# Substitutions in a nanobody facing a STAS domain

The starting design is a nanobody that lies across a helical face of its target, a STAS domain-containing protein from Candidatus Muproteobacteria. All structures and changes in binding described here come from computation, not experiment.

Target: MDSVRAKRRAGETKLVLDSVLDVSRAQALYRTLDQALGQSAPIVMDGSRVERVDTAAVQMLAAFGRAAHERGLKLKWQAPSAALRQAVDLLGLGAMCGFEA

Starting design: EVQLVESGGGQVETGGSLRLSCQASGSLSSIYLAAWFRQRPGKEREFVATILIKEGIATYGSSVKGRFTISRDNAKSTVYLQMNSLKPEDTAVYYCYAWKVGSHSWGQGTQVTVSS

A model of the two together, with the target as the first chain:
């Protein structure tokens, strides 16, 4: 049961987040994000489908964003949903997640 | 290749307190996120608490919020879970988890038993 799917295309890794990002799926999310960091390619996060997200999932996304930055990987968000953006803003983790201000 | 060793589990009465420790092999400064998970009898492993190591920001599962506190001590390379107001439903094996770039690790677990 995965909270995210990864696709590898021509020198980038695209991660498509599922509609529900919650703690019940945290282990699969951690594994997928960690594998993407290991690809050493630019990362595109598609957050358009996210309808529900809990605070633990936001923390994992924030840790992922910091990890990508420290590895020098470009991280771009594609269409983060309103629900995702609200949850991230509520916790003040937008910059860490790699959201544009 | 971060090795994690949990300790501090044991048997305690309802309403009691325990502090779990998770000692990491090496500096905590290389770890982005640490967490505690638990597996109750007959249940799947569930999230308890997380902490962003550098920022110190913590979040909790709804069943433990207000009773449990996650923290860390960089000098001792240790992450803690302070568990207060324990209930029989907190009985579980508690697992420490750490994530750093290119590596993620689980401890082997420590048993917590809360008696009536």
């Amino acid at each position: 049961m995965d909270s995210v799917r990864a696709k590898r295309r021509a020198g980038e890794t695209k991660l498509v987040l599922d509609s529900v990002l919650d703690v019940s799926r945290a282990q699969a999310l951690y594994r997928t994000l960690d594998q993407a960091l290991g690809q050493s390619a630019p990362i595109v996060m598609d957050g358009s489908r996210v309808e529900r997200v809990d605070t633990a999932a936001v923390q994992m996304l924030a840790a992922f964003g910091r990890a990508a930055h420290e590895r020098g990987l470009k991280l771009k968000w594609q269409a983060p949903s309103a629900a995702l953006r609200q949850a991230v803003d509520l916790l003040g983790l937008g910059a860490m997640c790699g959201f544009e201000a | 290749e971060v090795q994690l060793v949990e300790s501090g589990g044991g048997q305690v009465e309802t309403g009691g307190s325990l502090r779990l420790s998770c000692q990491a092999s090496g500096s905590l400064s290389s770890i982005y996120l640490a967490a505690w998970f638990r597996q109750r009898p007959g249940k799947e492993r569930e999230f308890v608490a997380t902490i962003l190591i550098k920022e110190g920001i913590a979040t909790y599962g709804s069943s433990v919020k207000g009773r449990f506190t996650i923290s860390r001590d960089n000098a001792k390379s240790t992450v803690y879970l302070q568990m207060n107001s324990l209930k029989p439903e907190d009985t579980a094996v508690y697992y420490c988890y750490a994530w750093k770039v290119g590596s993620h690790s689980w401890g082997q677990g420590t048993q917590v038993t809360v008696s009536s």

Residues are numbered sequentially along each chain, without an antibody scheme. In the binder's CDR1, Leu33 rests on target Tyr30, Met60 and Ala63. In CDR2, Leu52 meets target Gln59, Ala63 and Met96, while Glu55 forms a salt bridge with target Arg66. CDR3 sets Trp99 against target Leu33, Asp34, Leu37, Ala63 and Phe64, and aromatic framework residues extend the interface.

## Valine 101 to aspartate, serine 103 to histidine

This candidate scores below the start, which remains the working design. Binder Val101 lies against target Ala67 and Arg71, whereas Ser103 only grazes target Asp34. The candidate cannot be placed reliably, so its contacts are unknown. Aspartate might pair with the arginine, but sheltering its charge from water could cost more than that gains.

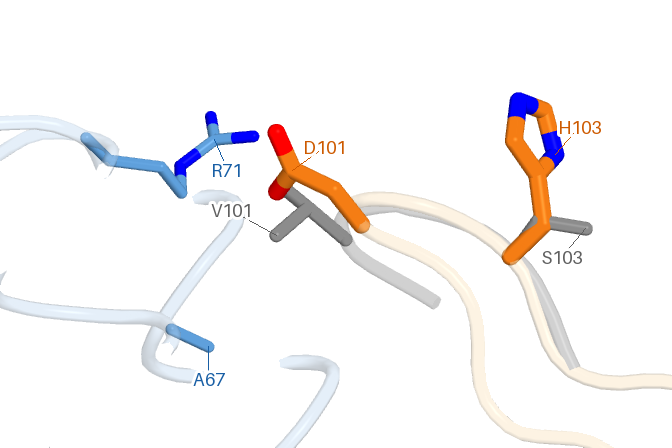
Valine 101 to aspartate and serine 103 to histidine, overlaid on the earlier pose, with old side chains gray, new ones orange, and target Ala67 and Arg71 blue. Dashes in these pictures mark polar contacts in a single prediction; only those that persist from model to model count as bonds in the text.

## Leucine 52 to serine, tyrosine 97 to lysine

The modelled interaction gets much weaker, and the pair is dropped. Binder Leu52 covers target Ala63 and Met96, and binder Tyr97 leans on target Tyr30. No dependable pose emerges, but serine probably leaves a hydrophobic patch uncovered, while lysine trades a flat ring for a flexible, charged chain.

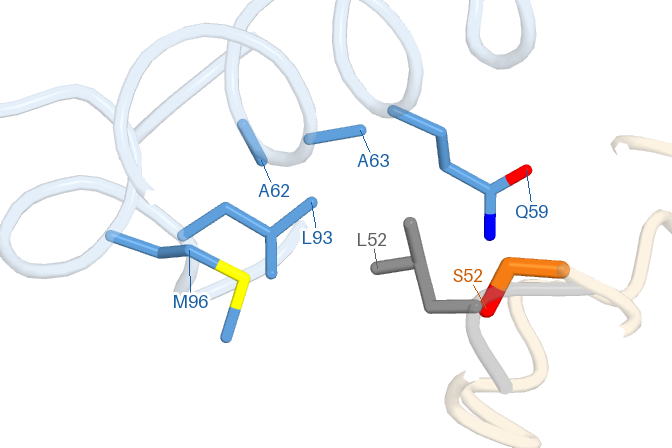
Leucine 52 to serine, beside target Gln59, Ala63 and Met96.

## Alanine 58 to proline, tyrosine 97 to tryptophan, lysine 100 to glutamine

The predicted effect is positive, and all three enter the working design. Binder Trp97 keeps the contact with target Tyr30 and also reaches Met60, as suits a larger ring system. Binder positions 58 and 100 still only brush the target, and Tyr32, Leu33 and Phe37 of the binder lose some packing. The tryptophan is a plausible contributor, though its effect is not isolated.

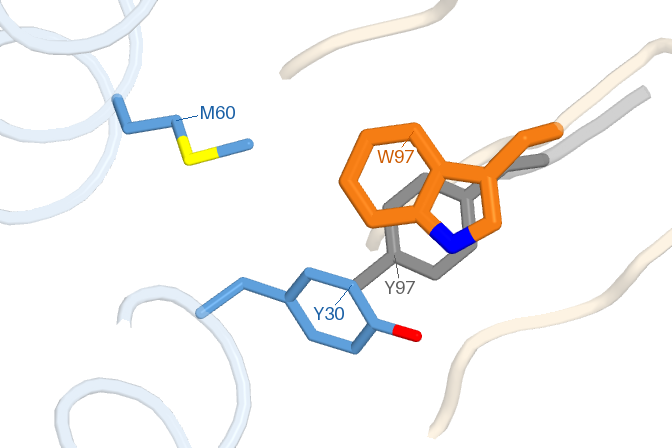
Tyrosine 97 to tryptophan, with target Tyr30 and Met60.

## Tyrosine 32 to asparagine, lysine 54 to glutamine

This candidate scores about level with the working design and is not adopted. Binder position 32 exchanges packing against target Ala67 for a backbone hydrogen bond with Arg66. Binder Gln54 touches that arginine as lysine does, without bringing a like charge close. The effects may be small or may cancel.

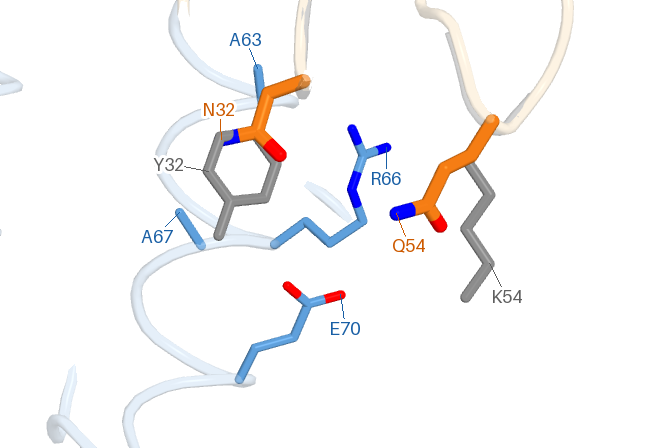
Tyrosine 32 to asparagine and lysine 54 to glutamine, near target Arg66, Ala67 and Glu70.

## Lysine 54 to aspartate, isoleucine 57 to valine, tryptophan 99 to methionine

Together these are predicted to diminish binding sharply, and none is kept. In the working design, Trp99 spans target Leu33, Ala63 and Phe64 and hydrogen-bonds to Asp34, while Ile57 makes a backbone hydrogen bond with target Gln59. The new pose is uncertain. Binder Asp54 should complement target Arg66, but losing the broad indole ring may outweigh any such benefit.

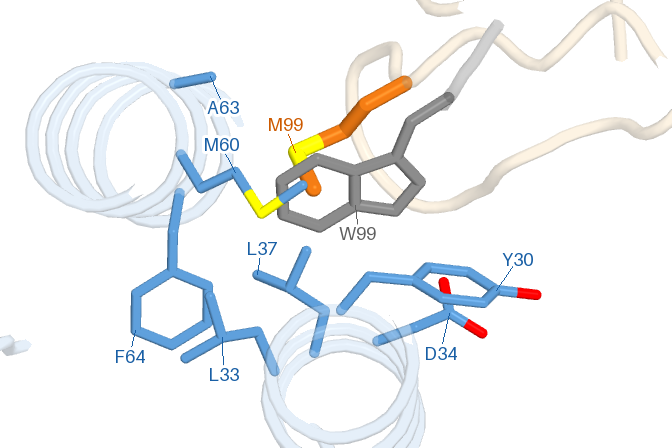
Tryptophan 99 to methionine, among target Leu33, Asp34, Ala63 and Phe64.

## Tyrosine 32 to phenylalanine, leucine 33 to alanine

The pair greatly underperforms in silico and is set aside. Binder Tyr32 currently touches target Ala67, and binder Leu33 sits on target Gln59 and Met60. Phenylalanine removes only a hydroxyl, whereas alanine removes most of a hydrophobic side chain. A gap at position 33 is a reasonable guess, with no trustworthy pose to confirm it.

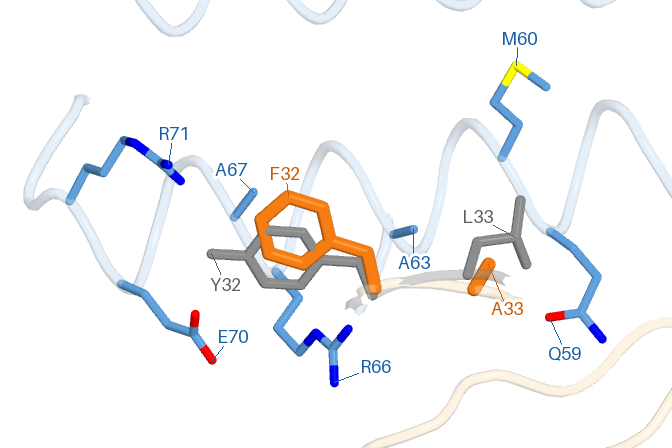
Tyrosine 32 to phenylalanine and leucine 33 to alanine, facing target Gln59, Met60 and Ala67.

## Leucine 33 to threonine, leucine 52 to tyrosine

This candidate scores far below the working design, which stands. Binder Leu52 fits among target Gln59, Ala63, Leu93 and Met96, where tyrosine may be too bulky. Threonine offers target Met60 less nonpolar surface than leucine does. Both explanations are inferences, since the candidate's placement is unresolved.

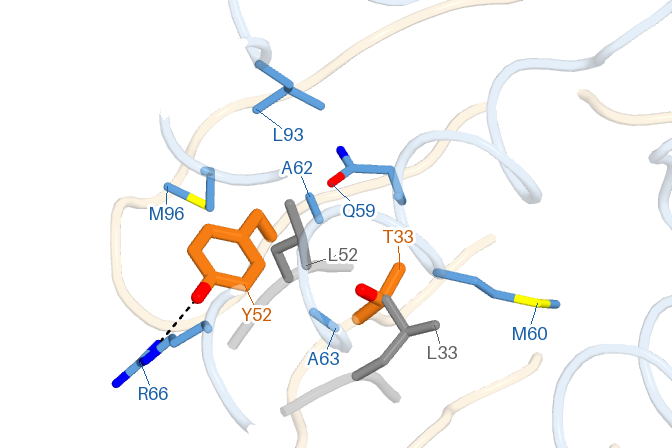
Leucine 33 to threonine and leucine 52 to tyrosine, with target Gln59, Met60, Leu93 and Met96.

## Valine 101 to proline

The modelled interaction gets stronger, and proline is carried forward. Valine by now only skims target Asp34, Leu37, Ala67 and Arg71, but proline settles against the last three. Its ring restricts the backbone and may hold CDR3 in a suitable shape. Binder Tyr32 regains packing with target Glu70, and binder Trp99 shifts from target Leu33 and Phe64 to Leu37.

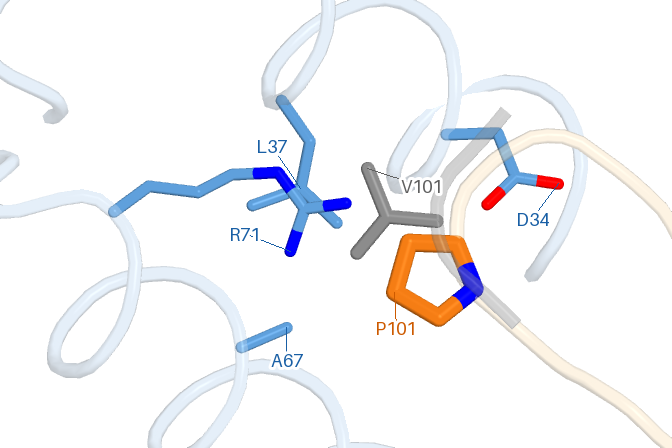
Valine 101 to proline, beside target Asp34, Leu37, Ala67 and Arg71.

## Leucine 33 to histidine, glycine 102 to tyrosine

These substitutions are predicted to boost binding, and both are kept. Binder His33 preserves the packing against target Gln59 and Met60 and adds hydrogen bonds to Tyr30 and Gln59. Binder Tyr102 retains glycine's backbone hydrogen bond with target Asp34, while its side chain covers Asp34, Leu37 and Gly38 and bonds to the Leu37 backbone. Either substitution could supply the gain.

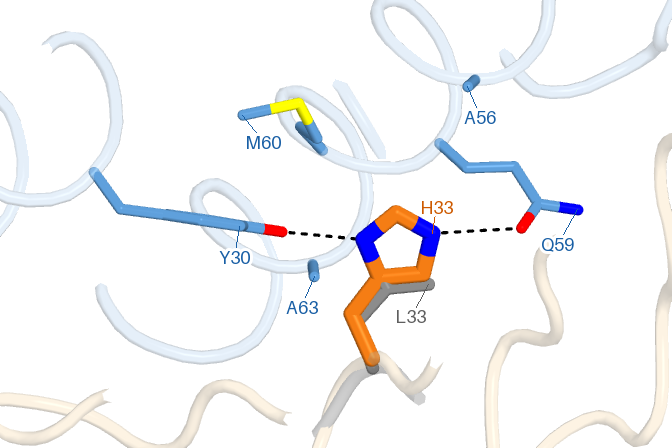
Leucine 33 to histidine, with target Tyr30, Gln59 and Met60.

## Tryptophan 97 to tyrosine, tyrosine 102 to glycine

The predicted effect is negative, so neither reversion stays. Where binder Trp97 presses on target Tyr30, tyrosine makes only glancing contact. Binder Gly102 keeps the backbone bond with target Asp34 but has no side chain to cover Leu37 and Gly38. Reduced packing at either site probably explains the decline.

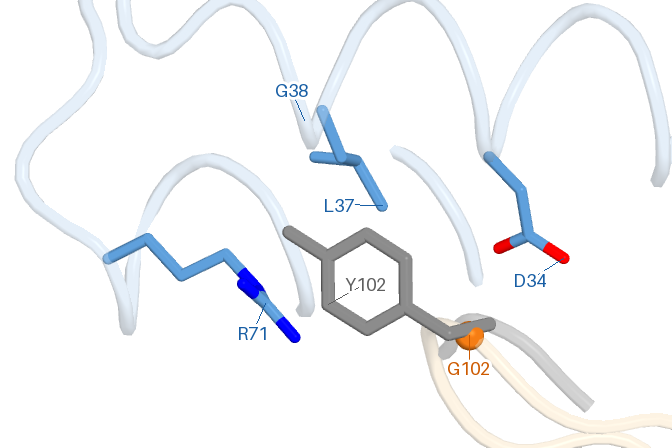
Tyrosine 102 to glycine, near target Asp34, Leu37 and Gly38.

## Isoleucine 57 to tyrosine, tryptophan 97 to aspartate

In silico, this candidate underperforms by a wide margin and is discarded. Binder Ile57 makes a backbone bond with target Gln59, and binder Trp97 rests on target Tyr30. Although no convincing pose is available, a small, charged aspartate seems a poor replacement for that aromatic contact, and the tyrosine may add crowding.

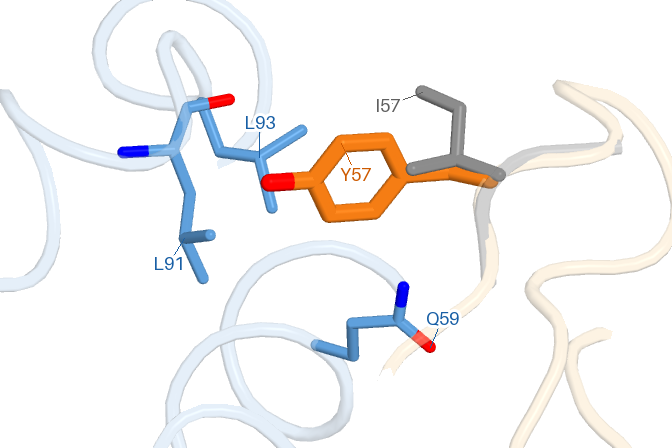
Isoleucine 57 to tyrosine, overlaid on the earlier pose, with target Gln59, Leu91 and Leu93.

## Isoleucine 31 to aspartate, proline 101 to alanine, tyrosine 102 to leucine

The modelled interaction becomes far weaker, leaving the working design unchanged. Binder Ile31 has no lasting target contact, but Pro101 and Tyr102 both lie against target Leu37. Alanine could loosen the loop, and leucine lacks tyrosine's hydrogen-bonding hydroxyl. The new contacts cannot be established, and an indirect effect of the aspartate remains possible.

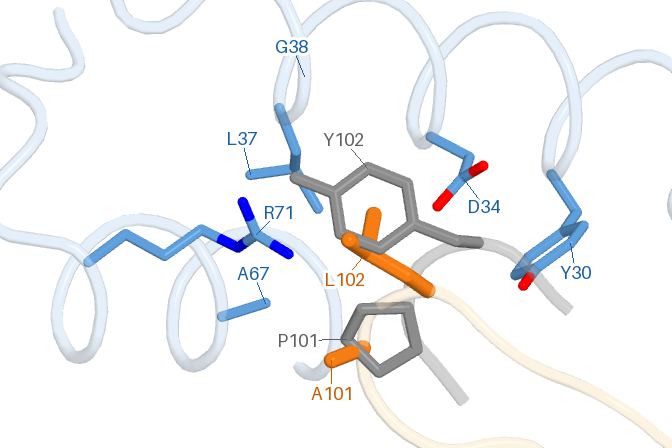
Proline 101 to alanine and tyrosine 102 to leucine, beside target Asp34, Leu37 and Arg71.

## Leucine 52 to isoleucine, threonine 59 to asparagine, glutamine 100 to glutamate

The predicted effect is strongly negative, and the set is dropped. With the pose in doubt, only the old contacts offer clues. Isoleucine's different branching may fit poorly against target Leu93 and Met96, and asparagine may lose threonine's packing with target Thr55 and Gln59. Binder Glu100 could also repel target Asp34, which glutamine lightly touches.

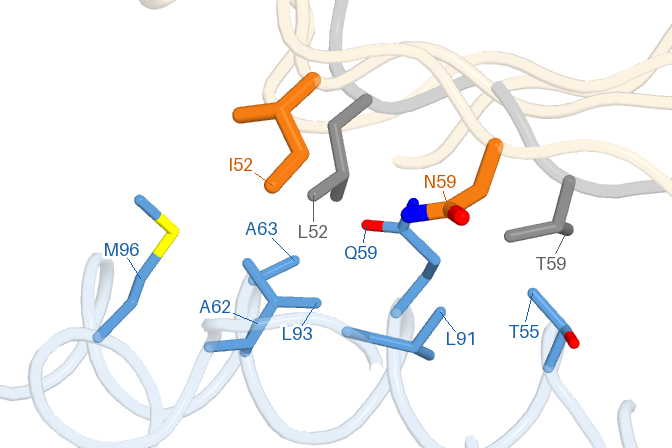
Leucine 52 to isoleucine and threonine 59 to asparagine, with target Thr55, Gln59, Leu93 and Met96.

## Histidine 33 to leucine, tryptophan 99 to phenylalanine, tyrosine 102 to glycine

This combination scores far below the working design and is not retained. Binder Leu33 cannot make histidine's hydrogen bonds. Binder Phe99 still meets target Tyr30 and Ala63 but loses Phe64 and the hydrogen bond to Asp34. Binder Gly102 scarcely reaches the target, and neighbouring Pro101 loses its packing too, suggesting that this stretch of CDR3 loosens as a unit.

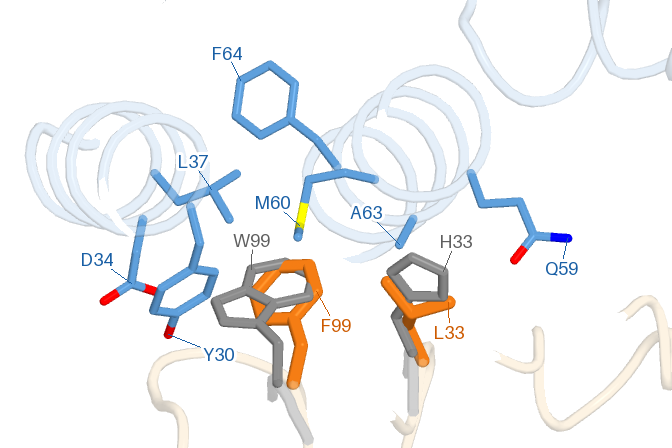
Histidine 33 to leucine and tryptophan 99 to phenylalanine, among target Tyr30, Asp34, Gln59 and Phe64.

## Tyrosine 102 to arginine

Arginine is predicted to diminish binding, so tyrosine stays. The backbone bond with target Asp34 survives, as does packing against Leu37 and Gly38, but the hydrogen bond to the Leu37 backbone disappears. The new positive charge sits near target Arg71, and binder Pro101 loses its packing with that residue and target Leu37. Repulsion and lost contacts probably both contribute.

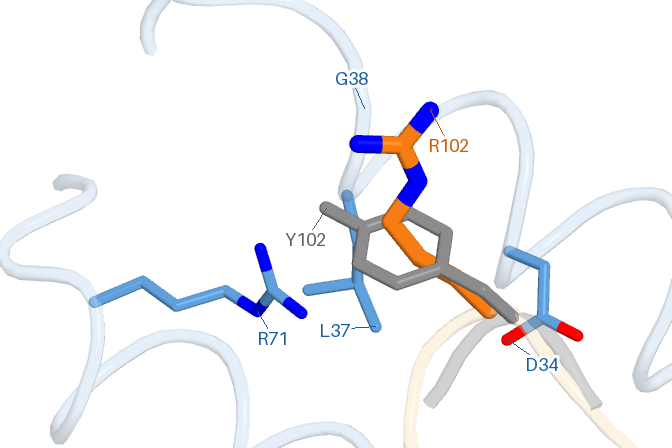
Tyrosine 102 to arginine, near target Asp34, Leu37, Gly38 and Arg71.

## Histidine 33 to isoleucine, histidine 104 to glutamate

This candidate outperforms the working design in silico and replaces it. Binder Ile33 gives up histidine's hydrogen bonds but packs more widely, across target Tyr30, Gln59, Met60 and Ala63. Binder His104 only grazes target Gln27, whereas Glu104 forms a salt bridge with target Arg31. Closer fit and charge pairing may each help.

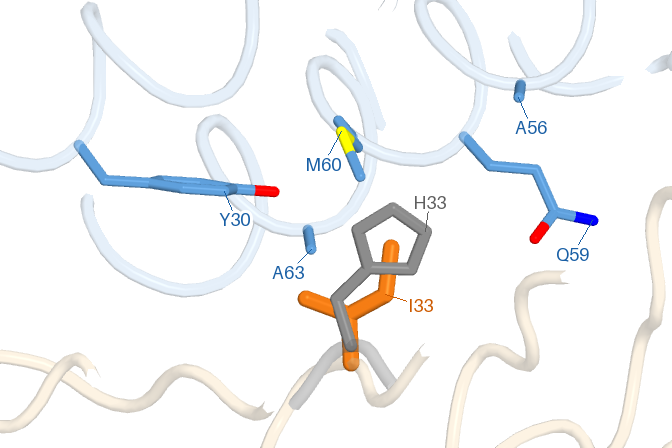
Histidine 33 to isoleucine, with target Tyr30, Gln59, Met60 and Ala63.

## Isoleucine 33 to leucine, proline 101 to alanine, glutamate 104 to histidine

The modelled interaction weakens greatly, and all three are rejected. Binder Leu33 keeps target Gln59 and Met60 but misses Tyr30 and Ala63, which suggests that shape matters even at equal size. Binder Ala101 loses proline's packing, and binder His104 touches target Tyr30 in place of the salt bridge with Arg31. The individual costs cannot be separated.

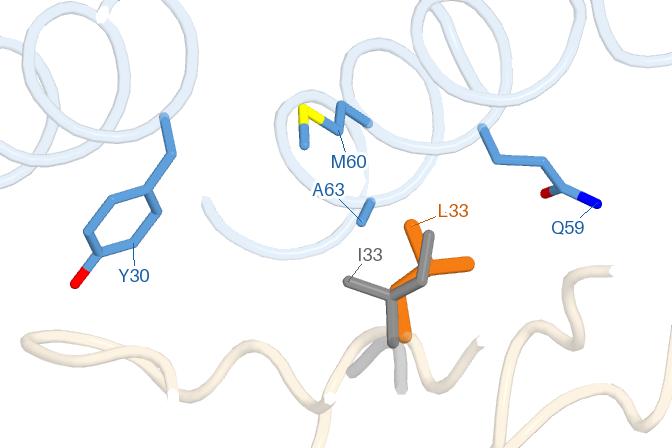
Isoleucine 33 to leucine, facing target Tyr30, Gln59, Met60 and Ala63.

## Isoleucine 57 to glutamine, tryptophan 99 to phenylalanine

The pair scores far below the working design and is not kept. Binder Trp99 now lies on target Tyr30, Leu33 and Ala67, a span that phenylalanine may not cover. Glutamine could in principle preserve isoleucine's backbone bond with target Gln59, but the pose is too uncertain to tell.

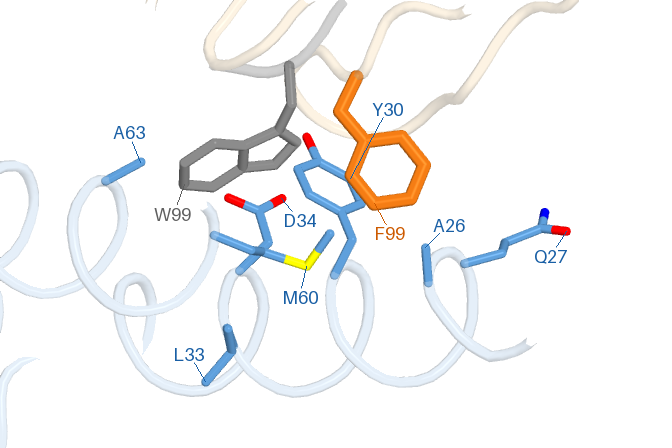
Tryptophan 99 to phenylalanine, among target Tyr30, Leu33, Asp34 and Met60.

## The final design and what the target favors

The best design overall scores far above the start and has a confidently predicted interface. Its new residues are Ile33, Pro58, Trp97, Gln100, Pro101, Tyr102 and Glu104.

Final design: EVQLVESGGGQVETGGSLRLSCQASGSLSSIYIAAWFRQRPGKEREFVATILIKEGIPTYGSSVKGRFTISRDNAKSTVYLQMNSLKPEDTAVYYCWAWQPYSESWGQGTQVTVSS

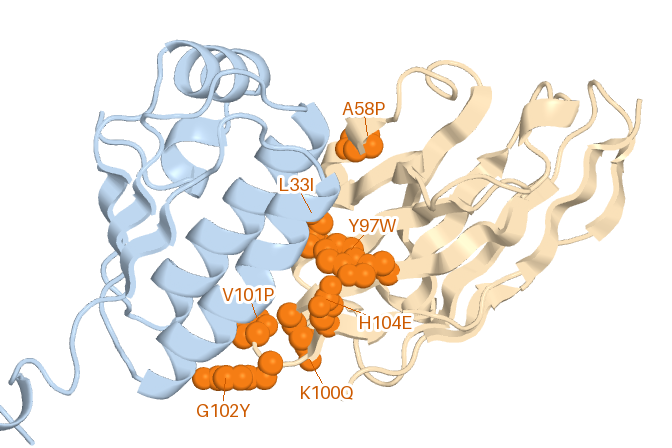
The whole final complex, with the target pale blue, the binder pale orange, and side chains that differ from the start as orange spheres.

The predictions favor a binder with a broad hydrophobic centre: Ile33, Trp97 and Trp99 around target Tyr30, and Leu52 against target Gln59 and Ala63. Near target Leu37, they favor proline at binder position 101 and a hydrogen-bonding aromatic, tyrosine, at 102, the two choices supported by single substitutions. Polar contacts complete the site, with CDR2 hydrogen-bonding to target Gln59, and binder Glu55 and Glu104 pairing with target Arg66 and Arg31.

The predictions disfavor small side chains at binder position 33, charge at 97, arginine at 102, and the tested replacements of Leu52 and Trp99. Except for the arginine, these warnings come from combined substitutions, so each is a likely risk whose individual cost is unknown.